# Side-chain changes in a minibinder against ATP synthase subunit delta

The target was ATP synthase subunit delta from Coprococcus catus.

Target sequence: MAELIDKTYGEALFQLSLEEGKVEEYADEVRSIKEAIAENPEFMVLLDHPQITREEKVEVMRNCLDGRASDSVTGFFVTVIQAGRQHFLMGMIDYFLDAVRKYQHIGIADVTSACALSDAQKAAVEKRLLETTGDVSIEINYQVDPEIIGGLVIRIGDKVADNSIRTQINTLTKAILNS

Starting binder sequence: GKKKKKKKKKKKKKRLKEFRKMAKKFKEKRAKTAKALEEAKKDDGTSEAELRKLMFALAQAIAAFAHLIKIIKKEEQ

Here is the predicted structure of the unmutated complex.
Amino acid sequence: MAELIDKTYGEALFQLSLEEGKVEEYADEVRSIKEAIAENPEFMVLLDHPQITREEKVEVMRNCLDGRASDSVTGFFVTVIQAGRQHFLMGMIDYFLDAVRKYQHIGIADVTSACALSDAQKAAVEKRLLETTGDVSIEINYQVDPEIIGGLVIRIGDKVADNSIRTQINTLTKAILNS
Amino acid sequence: GKKKKKKKKKKKKKRLKEFRKMAKKFKEKRAKTAKALEEAKKDDGTSEAELRKLMFALAQAIAAFAHLIKIIKKEEQ
């Protein structure tokens, strides 16, 4: 039951961060708030206190976050308190930060070859990419382009490793023409 | 009656003692964190993440202390 609540709220914040294009920004803010709570453990005692109203707890949270955290991160913390679920707040935060780490480590690679790769060759490429990048998983889009003649062109994000025979020939041709 | 009134007064006294204890802890944390933040601002080697953590920790201590004092003063009237 607690894991479902953590997922529901943590996933909502993660999806919001994706929609707004601020995954890193929101993760940095939430991580710093989590670390601050660790230095003030009585802060969670106050938020869980039965003699303090939800409205008072929201006021305390806004006084902490307004003007210091983004409106979306502040709104998340306020929403959790308004729902009466602040007891699970640290679990929600941990879920969100774990989702960010997985997002940052799921790589996408485009692999272009002159001829279709066998299943064994594809497995070797995947194993090598995971070892090189350190990603937990990687999605590989395989493409065939006979114009590269041989070798592989591998694109990961903005980085390109082009070991094709086409490029080697082009480099040699440029060197001859410019000598 | 009189027994119900005495029990309500005993609960109030226990709650105020708890809030005073919490307020004292946040007052001490506020002072310690304010000093740490000022020292961190002067240290060129302090990361932005550490400064942000100290800022939020100070804000928590200030907001929590202020609210607890407000509750205590209201109940003492």
């Amino acid at each position: 039951m607690a894991e479902l609540i953590d997922k529901t709220y943590g996933e909502a914040l993660f999806q919001l961060s994706l929609e707004e294009g601020k995954v890193e920004e929101y993760a940095d803010e939430v991580r710093s708030i989590k670390e601050a709570i660790a230095e003030n453990p009585e802060f969670m005692v106050l938020l869980d206190h039965p003699q303090i109203t939800r409205e008072e707890k929201v006021e305390v949270m806004r006084n902490c976050l307004d003007g210091r955290a983004s409106d979306s991160v502040t709104g998340f913390f306020v929403t959790v308190i308004q729902a009466g679920r602040q007891h699970f707040l640290m679990g929600m935060i941990d879920y969100f930060l774990d989702a960010v780490r997985k997002y940052q480590h799921i790589g996408i690679a485009d692999v272009t070859s002159a001829c279709a790769l066998s299943d064994a060759q594809k497995a070797a490429v995947e194993k090598r990419l995971l070892e090189t990048t350190g990603d937990v998983s990687i999605e590989i889009n395989y493409q065939v382009d006979p114009e590269i003649i041989g070798g592989l062109v591998i694109r990961i994000g903005d980085k390109v490793a082009d070991n094709s025979i086409r490029t080697q020939i082009n480099t040699l041709t440029k060197a001859i023409l410019n000598s | 009656g009189k027994k119900k009134k005495k029990k309500k007064k005993k609960k109030k006294k226990k709650r105020l003692k708890e809030f005073r204890k919490m307020a004292k802890k946040f007052k001490e944390k506020r002072a310690k964190t304010a000093k740490a933040l000022e020292e961190a601002k002067k240290d060129d080697g302090t990361s932005e993440a550490e400064l942000r953590k100290l800022m939020f920790a100070l804000a928590q201590a200030i907001a929590a202390f202020a609210h607890l004092i407000k509750i205590i003063k209201k109940e003492e009237q």

All structures and binding outcomes described here were predicted by computation, and none was measured.

## 1. H67Q

Relative to the starting design, H67Q strengthened the predicted interaction, and this mutant became the incumbent. In binder helix 2, glutamine lay against target E56 and V60, as histidine had. Elsewhere, binder F19, F26 and A63 gained packing against target Q51, L46 and V60, respectively, while binder A57 and Q60 lost hydrogen bonds to target N40. The flexible amide may have let the helices settle more favorably.

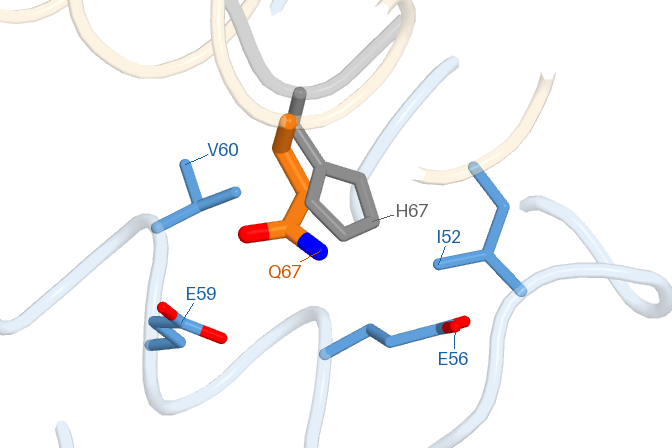
H67Q near target I52, E56, E59 and V60, with the old side chain gray, the new one orange and target residues blue. Here and below, any dashes link polar atoms that lie close in one sampled model; the text counts only contacts that most of the models share.

## 2. M22D + K53I

Modelling suggested that M22D + K53I severely hindered recognition of the target, and no reliable complex emerged. In the incumbent, M22 of helix 1 rested on target V45 and L46, while K53 of helix 2 lay along target E35, A36 and E39, forming a salt bridge with the last. Placing a carboxylate against nonpolar residues was a plausible cause, although neither change was tested alone.

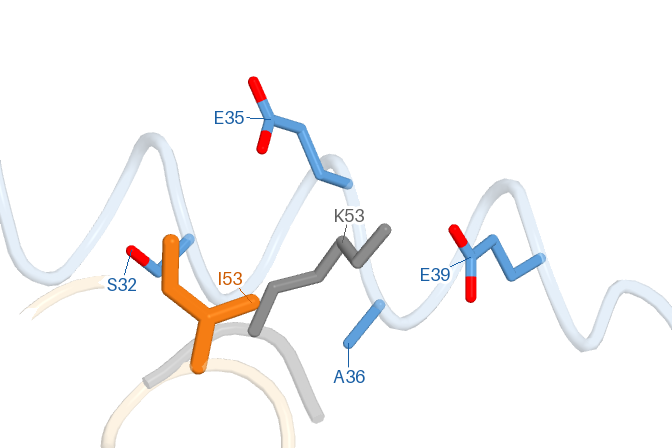
K53I laid onto the incumbent's pose, beside target S32, E35, A36 and E39.

## 3. A63V

The A63V mutant brought neither gain nor loss in predicted binding and was not kept. In binder helix 2, valine retained alanine's contacts with target V60 and N63 and also reached target C64. Hydrogen bonds to target N40 returned, but binder F19 and F26 lost their recently gained packing, so the effects may have cancelled.

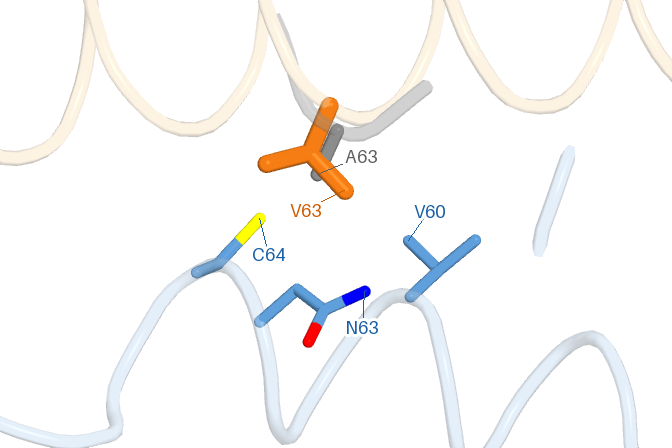
A63V with target V60, N63 and C64.

## 4. E18D

In the E18D mutant, the binder's modelled hold on the target was essentially unchanged, and the incumbent stood. E18 of helix 1 had packed against and hydrogen-bonded to H49 in a target loop, whereas the shorter aspartate made no lasting contact. That interaction therefore appeared dispensable.

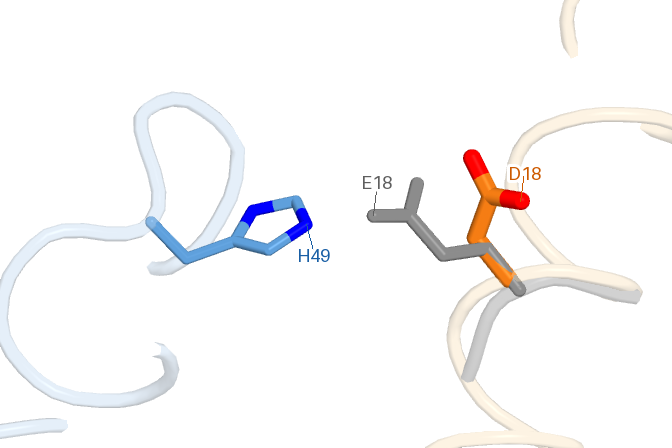
E18D beside target H49.

## 5. E18R

E18R made predicted binding no different and was set aside. The longer arginine exchanged glutamate's contacts with target H49 for a hydrogen bond to target Q51. Tolerance of either charge suggested that binder position 18 was an undemanding site at the edge of the interface.

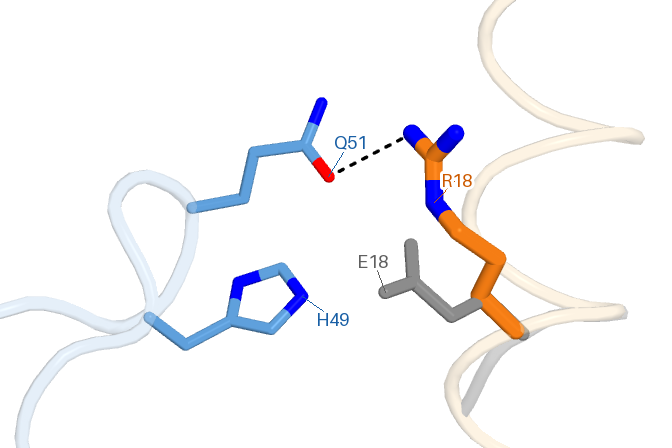
E18R with target H49 and Q51.

## 6. A63L

The binder carrying A63L was predicted to underperform the incumbent by a wide margin, and it could not be placed on the target with confidence. Alanine had sat against target V60 and N63, where valine also fitted. Leucine branches farther from the backbone, and its wide, forked end may have crowded the target helix.

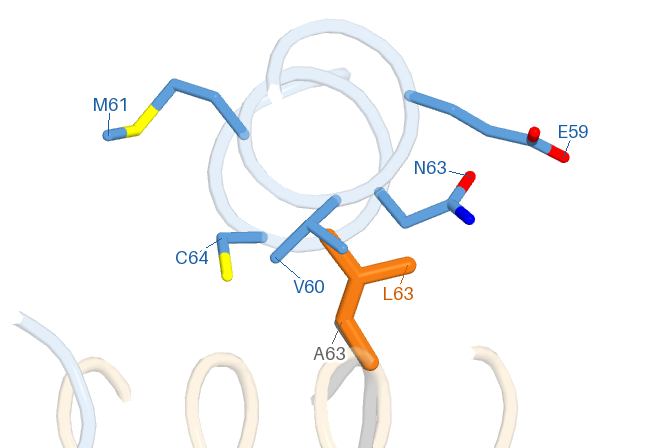
A63L superimposed on the incumbent's pose, near target E59, V60, M61, N63 and C64.

## 7. F19D + A63E

Relative to the incumbent, F19D + A63E made the predicted interaction far weaker, leaving no trustworthy binding mode. F19 of binder helix 1 had covered target loop residues H49, Q51 and I52, and binder A63 had adjoined target V60 and N63. Both changes put a charge where a nonpolar group had packed. Either could have been costly to shield from water, and their effects were not separated.

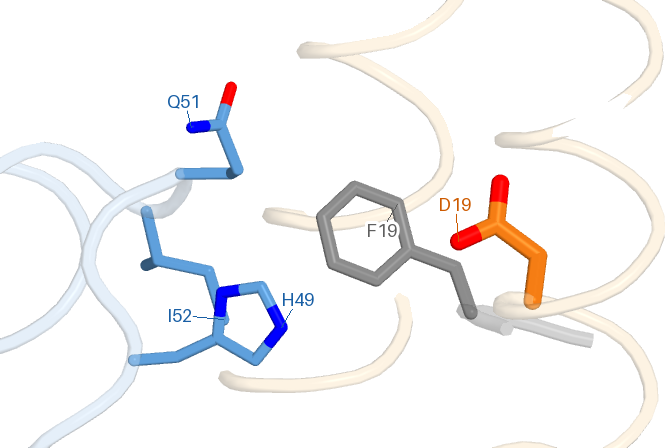
F19D placed on the incumbent's pose, with target H49, Q51 and I52.

## 8. F56L + A59M

The model suggested that F56L + A59M hindered recognition, and the pair was discarded. In binder helix 2, F56 had spanned target S32, I33, L65, R68 and A69, whereas leucine reached only S32 and I33. Methionine at binder position 59 kept alanine's contact with target R68 but lost target C64, and binder M55 drew away from target R68. Reduced packing probably explained the decline, though either change could have contributed.

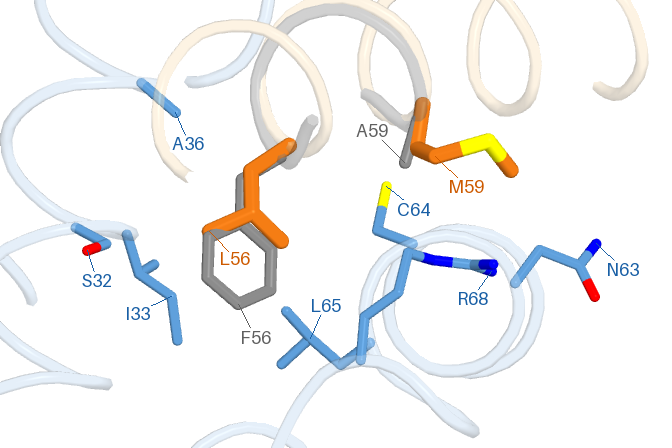
F56L + A59M among target S32, I33, A36, N63, C64, L65 and R68.

## 9. F26M + F56R

The F26M + F56R mutant was dropped, with much poorer predicted binding and no dependable placement. It removed an aromatic ring from each binder helix: F26 had lain against target N40, E42, F43 and L46, and F56 between target I33 and R68. Arginine at binder position 56 would have brought positive charge close to nonpolar side chains and target R68, but the loss of F26 could also have mattered.

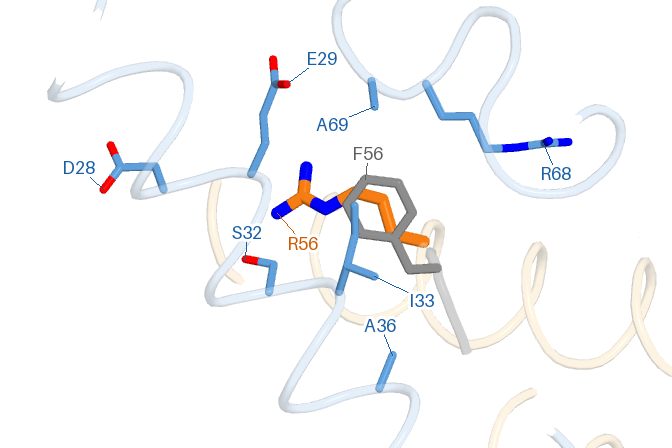
F56R overlaid on the incumbent's pose, near target E29, S32, I33, A36, R68 and A69.

## 10. A64D

In the A64D mutant, the binder's predicted hold was much weaker, with no credible complex, so the incumbent was retained. A64 of binder helix 2 had only grazed target F43, L46 and V60. Those neighbors are all nonpolar, so aspartate probably faced burial without a partner for its charge. Even a residue making little contact could thus be tightly constrained.

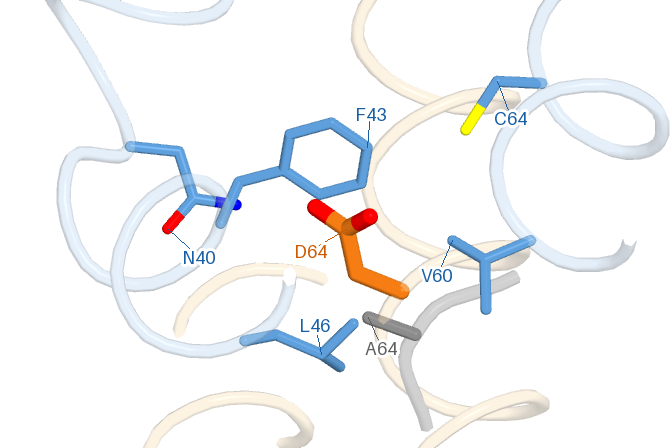
A64D laid onto the incumbent's pose, facing target N40, F43, L46, V60 and C64.

## 11. K25S + R52H

K25S + R52H left predicted binding about the same and was not adopted. In binder helix 1, serine replaced lysine's packing and salt bridge to target E42 with a hydrogen bond. In helix 2, histidine only brushed target S32, against which arginine had packed. Neither long basic side chain seemed essential, although restored hydrogen bonds from binder A57 and Q60 to target N40 may have compensated.

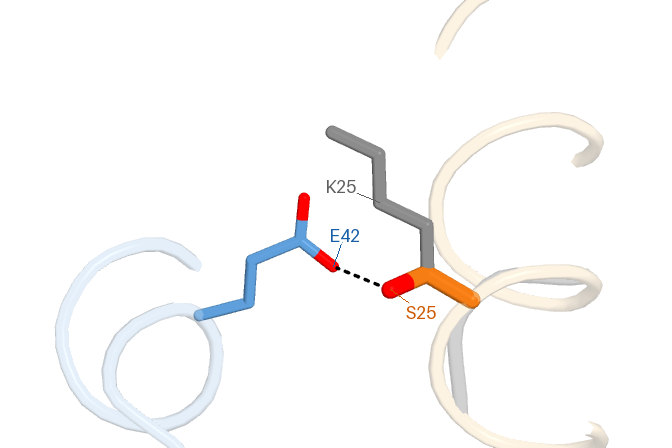
K25S beside target E42.

## 12. F56V

The binder carrying F56V fell far short of the incumbent in predicted binding and was rejected. Valine touched target I33 and A36 but lost the ring's contacts with target S32, L65, R68 and A69. As in mutant 8, binder M55 also parted from target R68. This single change indicated that nonpolar character alone was insufficient at binder position 56, where the reach and broad face of phenylalanine probably mattered.

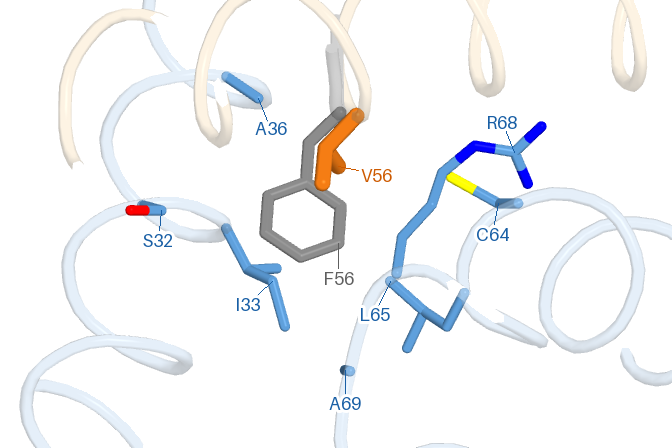
F56V with target S32, I33, A36, C64, L65, R68 and A69.

## 13. M55S + Q60R

Compared with the incumbent, M55S + Q60R greatly weakened the predicted interaction, and the binder's position became uncertain. In helix 2, M55 had leaned on target R68, while Q60 had occupied a largely nonpolar pocket formed by target A36, I37, F43 and C64. A long, charged arginine seemed ill suited to that pocket, although the packing forfeited by serine may have shared the blame.

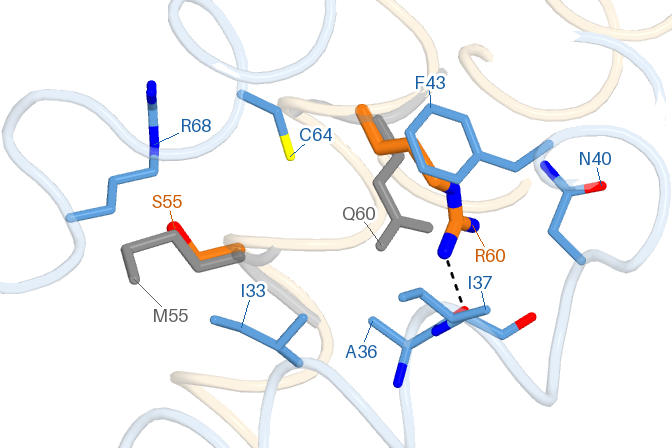
M55S + Q60R set on the incumbent's pose, near target I33, A36, I37, N40, F43, C64 and R68.

## 14. K53M + Q60I

Modelling suggested that K53M + Q60I enhanced recognition, and this mutant, which retained H67Q, became the incumbent. Binder M53 packed along target S32, E35 and A36, giving up lysine's salt bridge to target E39, which paired with binder K29 instead. Binder I60 kept glutamine's contacts with target A36, I37, F43 and C64 and added target N40. A hydrocarbon plausibly suited this pocket better than an amide, but neither change could be credited alone.

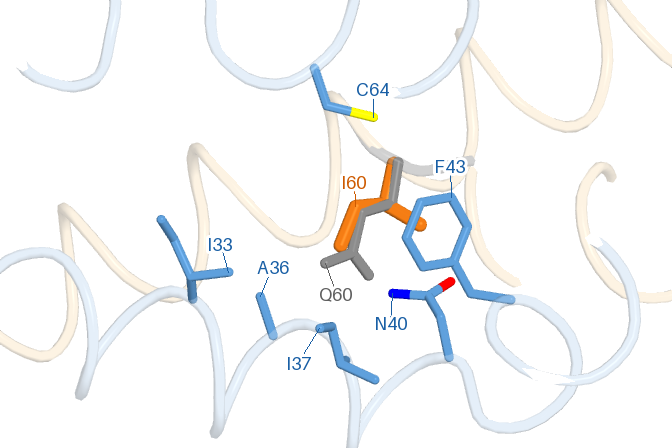
Q60I among target I33, A36, I37, N40, F43 and C64.

## 15. F26L

The F26L mutant was predicted to bind less well and was dropped. In binder helix 1, leucine still touched target E42 but no longer reached target F43. Binder K29 also lost its salt bridge to target E39. The result suggested that contact between the two aromatic rings helped seat this helix.

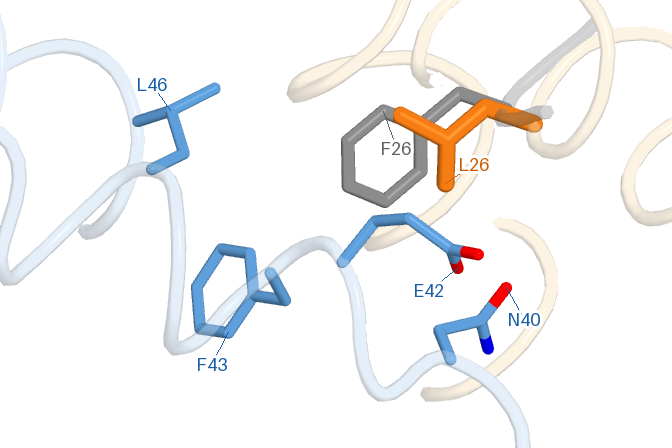
F26L with target N40, E42, F43 and L46.

## 16. E18Q + K29R

In the E18Q + K29R mutant, the computed hold on the target hardly changed, and the incumbent remained. Both changes lay in binder helix 1. Glutamine kept glutamate's hydrogen bond to target H49, though not its packing, while arginine reproduced lysine's salt bridge and backbone hydrogen bond to target E39. Preserving these polar interactions was consistent with the neutral result.

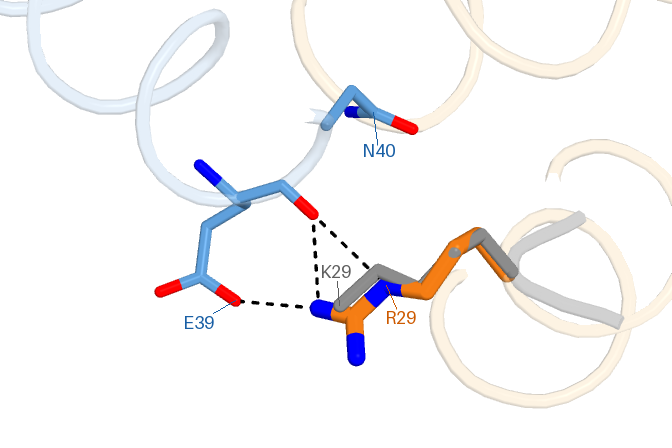
K29R beside target E39 and N40.

## 17. K29Q + A63Q

K29Q + A63Q made no appreciable difference to predicted binding and was not carried forward. Binder Q29 lost the salt bridge to target E39 but still hydrogen-bonded to its backbone. Binder Q63 added target C64 to alanine's contact with target N63. Either both effects were small or they offset each other.

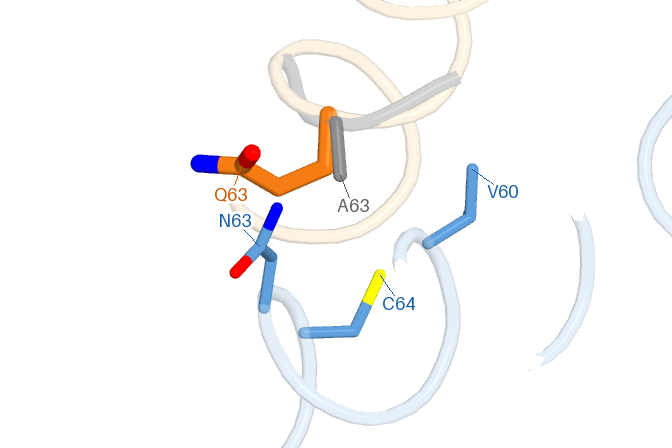
A63Q, from the double mutant, with target V60, N63 and C64.

## 18. A63Q

The binder carrying A63Q alone matched the incumbent in predicted binding and did not replace it. Glutamine again reached target N63 and C64 without benefit, implying that the salt bridge lost in mutant 17 had contributed little. Its tolerance also argued against length as the problem with leucine, although the backgrounds differed. An unbranched start to the side chain's path alone could not explain this, since leucine shares it, and the contacts left the distinction unresolved.

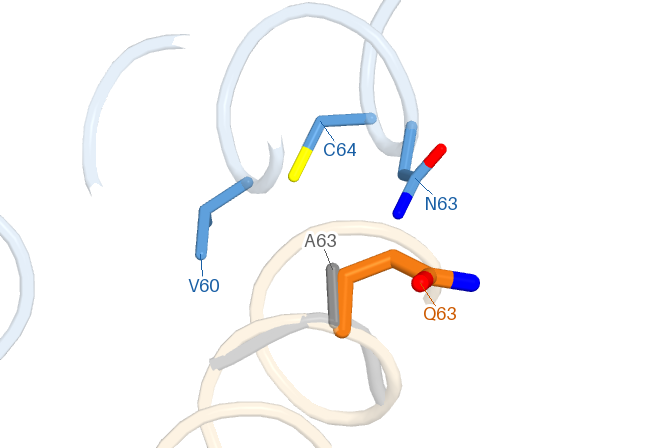
A63Q near target V60, N63 and C64.

## Best design and target preferences

The best design was mutant 14, carrying K53M + Q60I + H67Q. Its interface was modelled with confidence, and it was predicted to bind better than the starting design.

Final binder sequence: GKKKKKKKKKKKKKRLKEFRKMAKKFKEKRAKTAKALEEAKKDDGTSEAELRMLMFALAIAIAAFAQLIKIIKKEEQ

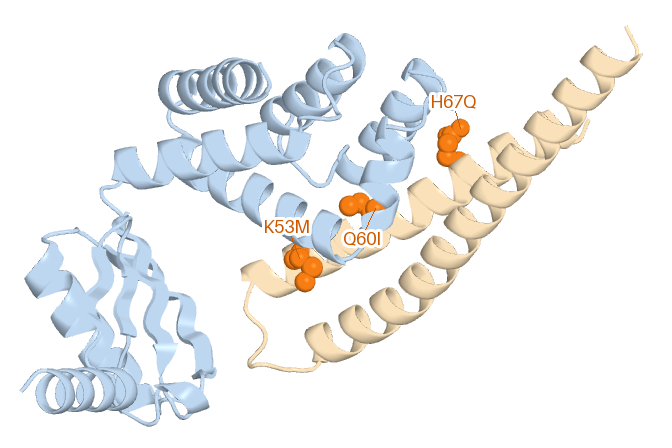
The final complex, with the target pale blue, the binder pale orange and side chains that differ from the start as orange spheres.

The predictions favored an interface carried by well-fitted nonpolar side chains on both binder helices. Phenylalanine was preferred at binder position 56, spanning target I33, L65 and R68, and at position 26, against target F43. Smaller aliphatic replacements fared worse at both. Isoleucine at binder position 60, in the pocket beside target F43, was favored together with methionine at 53, and glutamine was preferred to histidine at 67. Binder F19 and M22, covering target I52 and L46, respectively, also appeared worth keeping, though each was changed only in a pair.

Polar contacts at binder positions 18, 25, 29 and 52 tolerated the substitutions tried but yielded no predicted gain. Binder position 63 accepted alanine, valine or glutamine, but not leucine. Above all, the predictions favored keeping charge off the target's nonpolar surface, most clearly at binder position 64 and, on the evidence of paired changes, probably at 19, 22, 56, 60 and 63.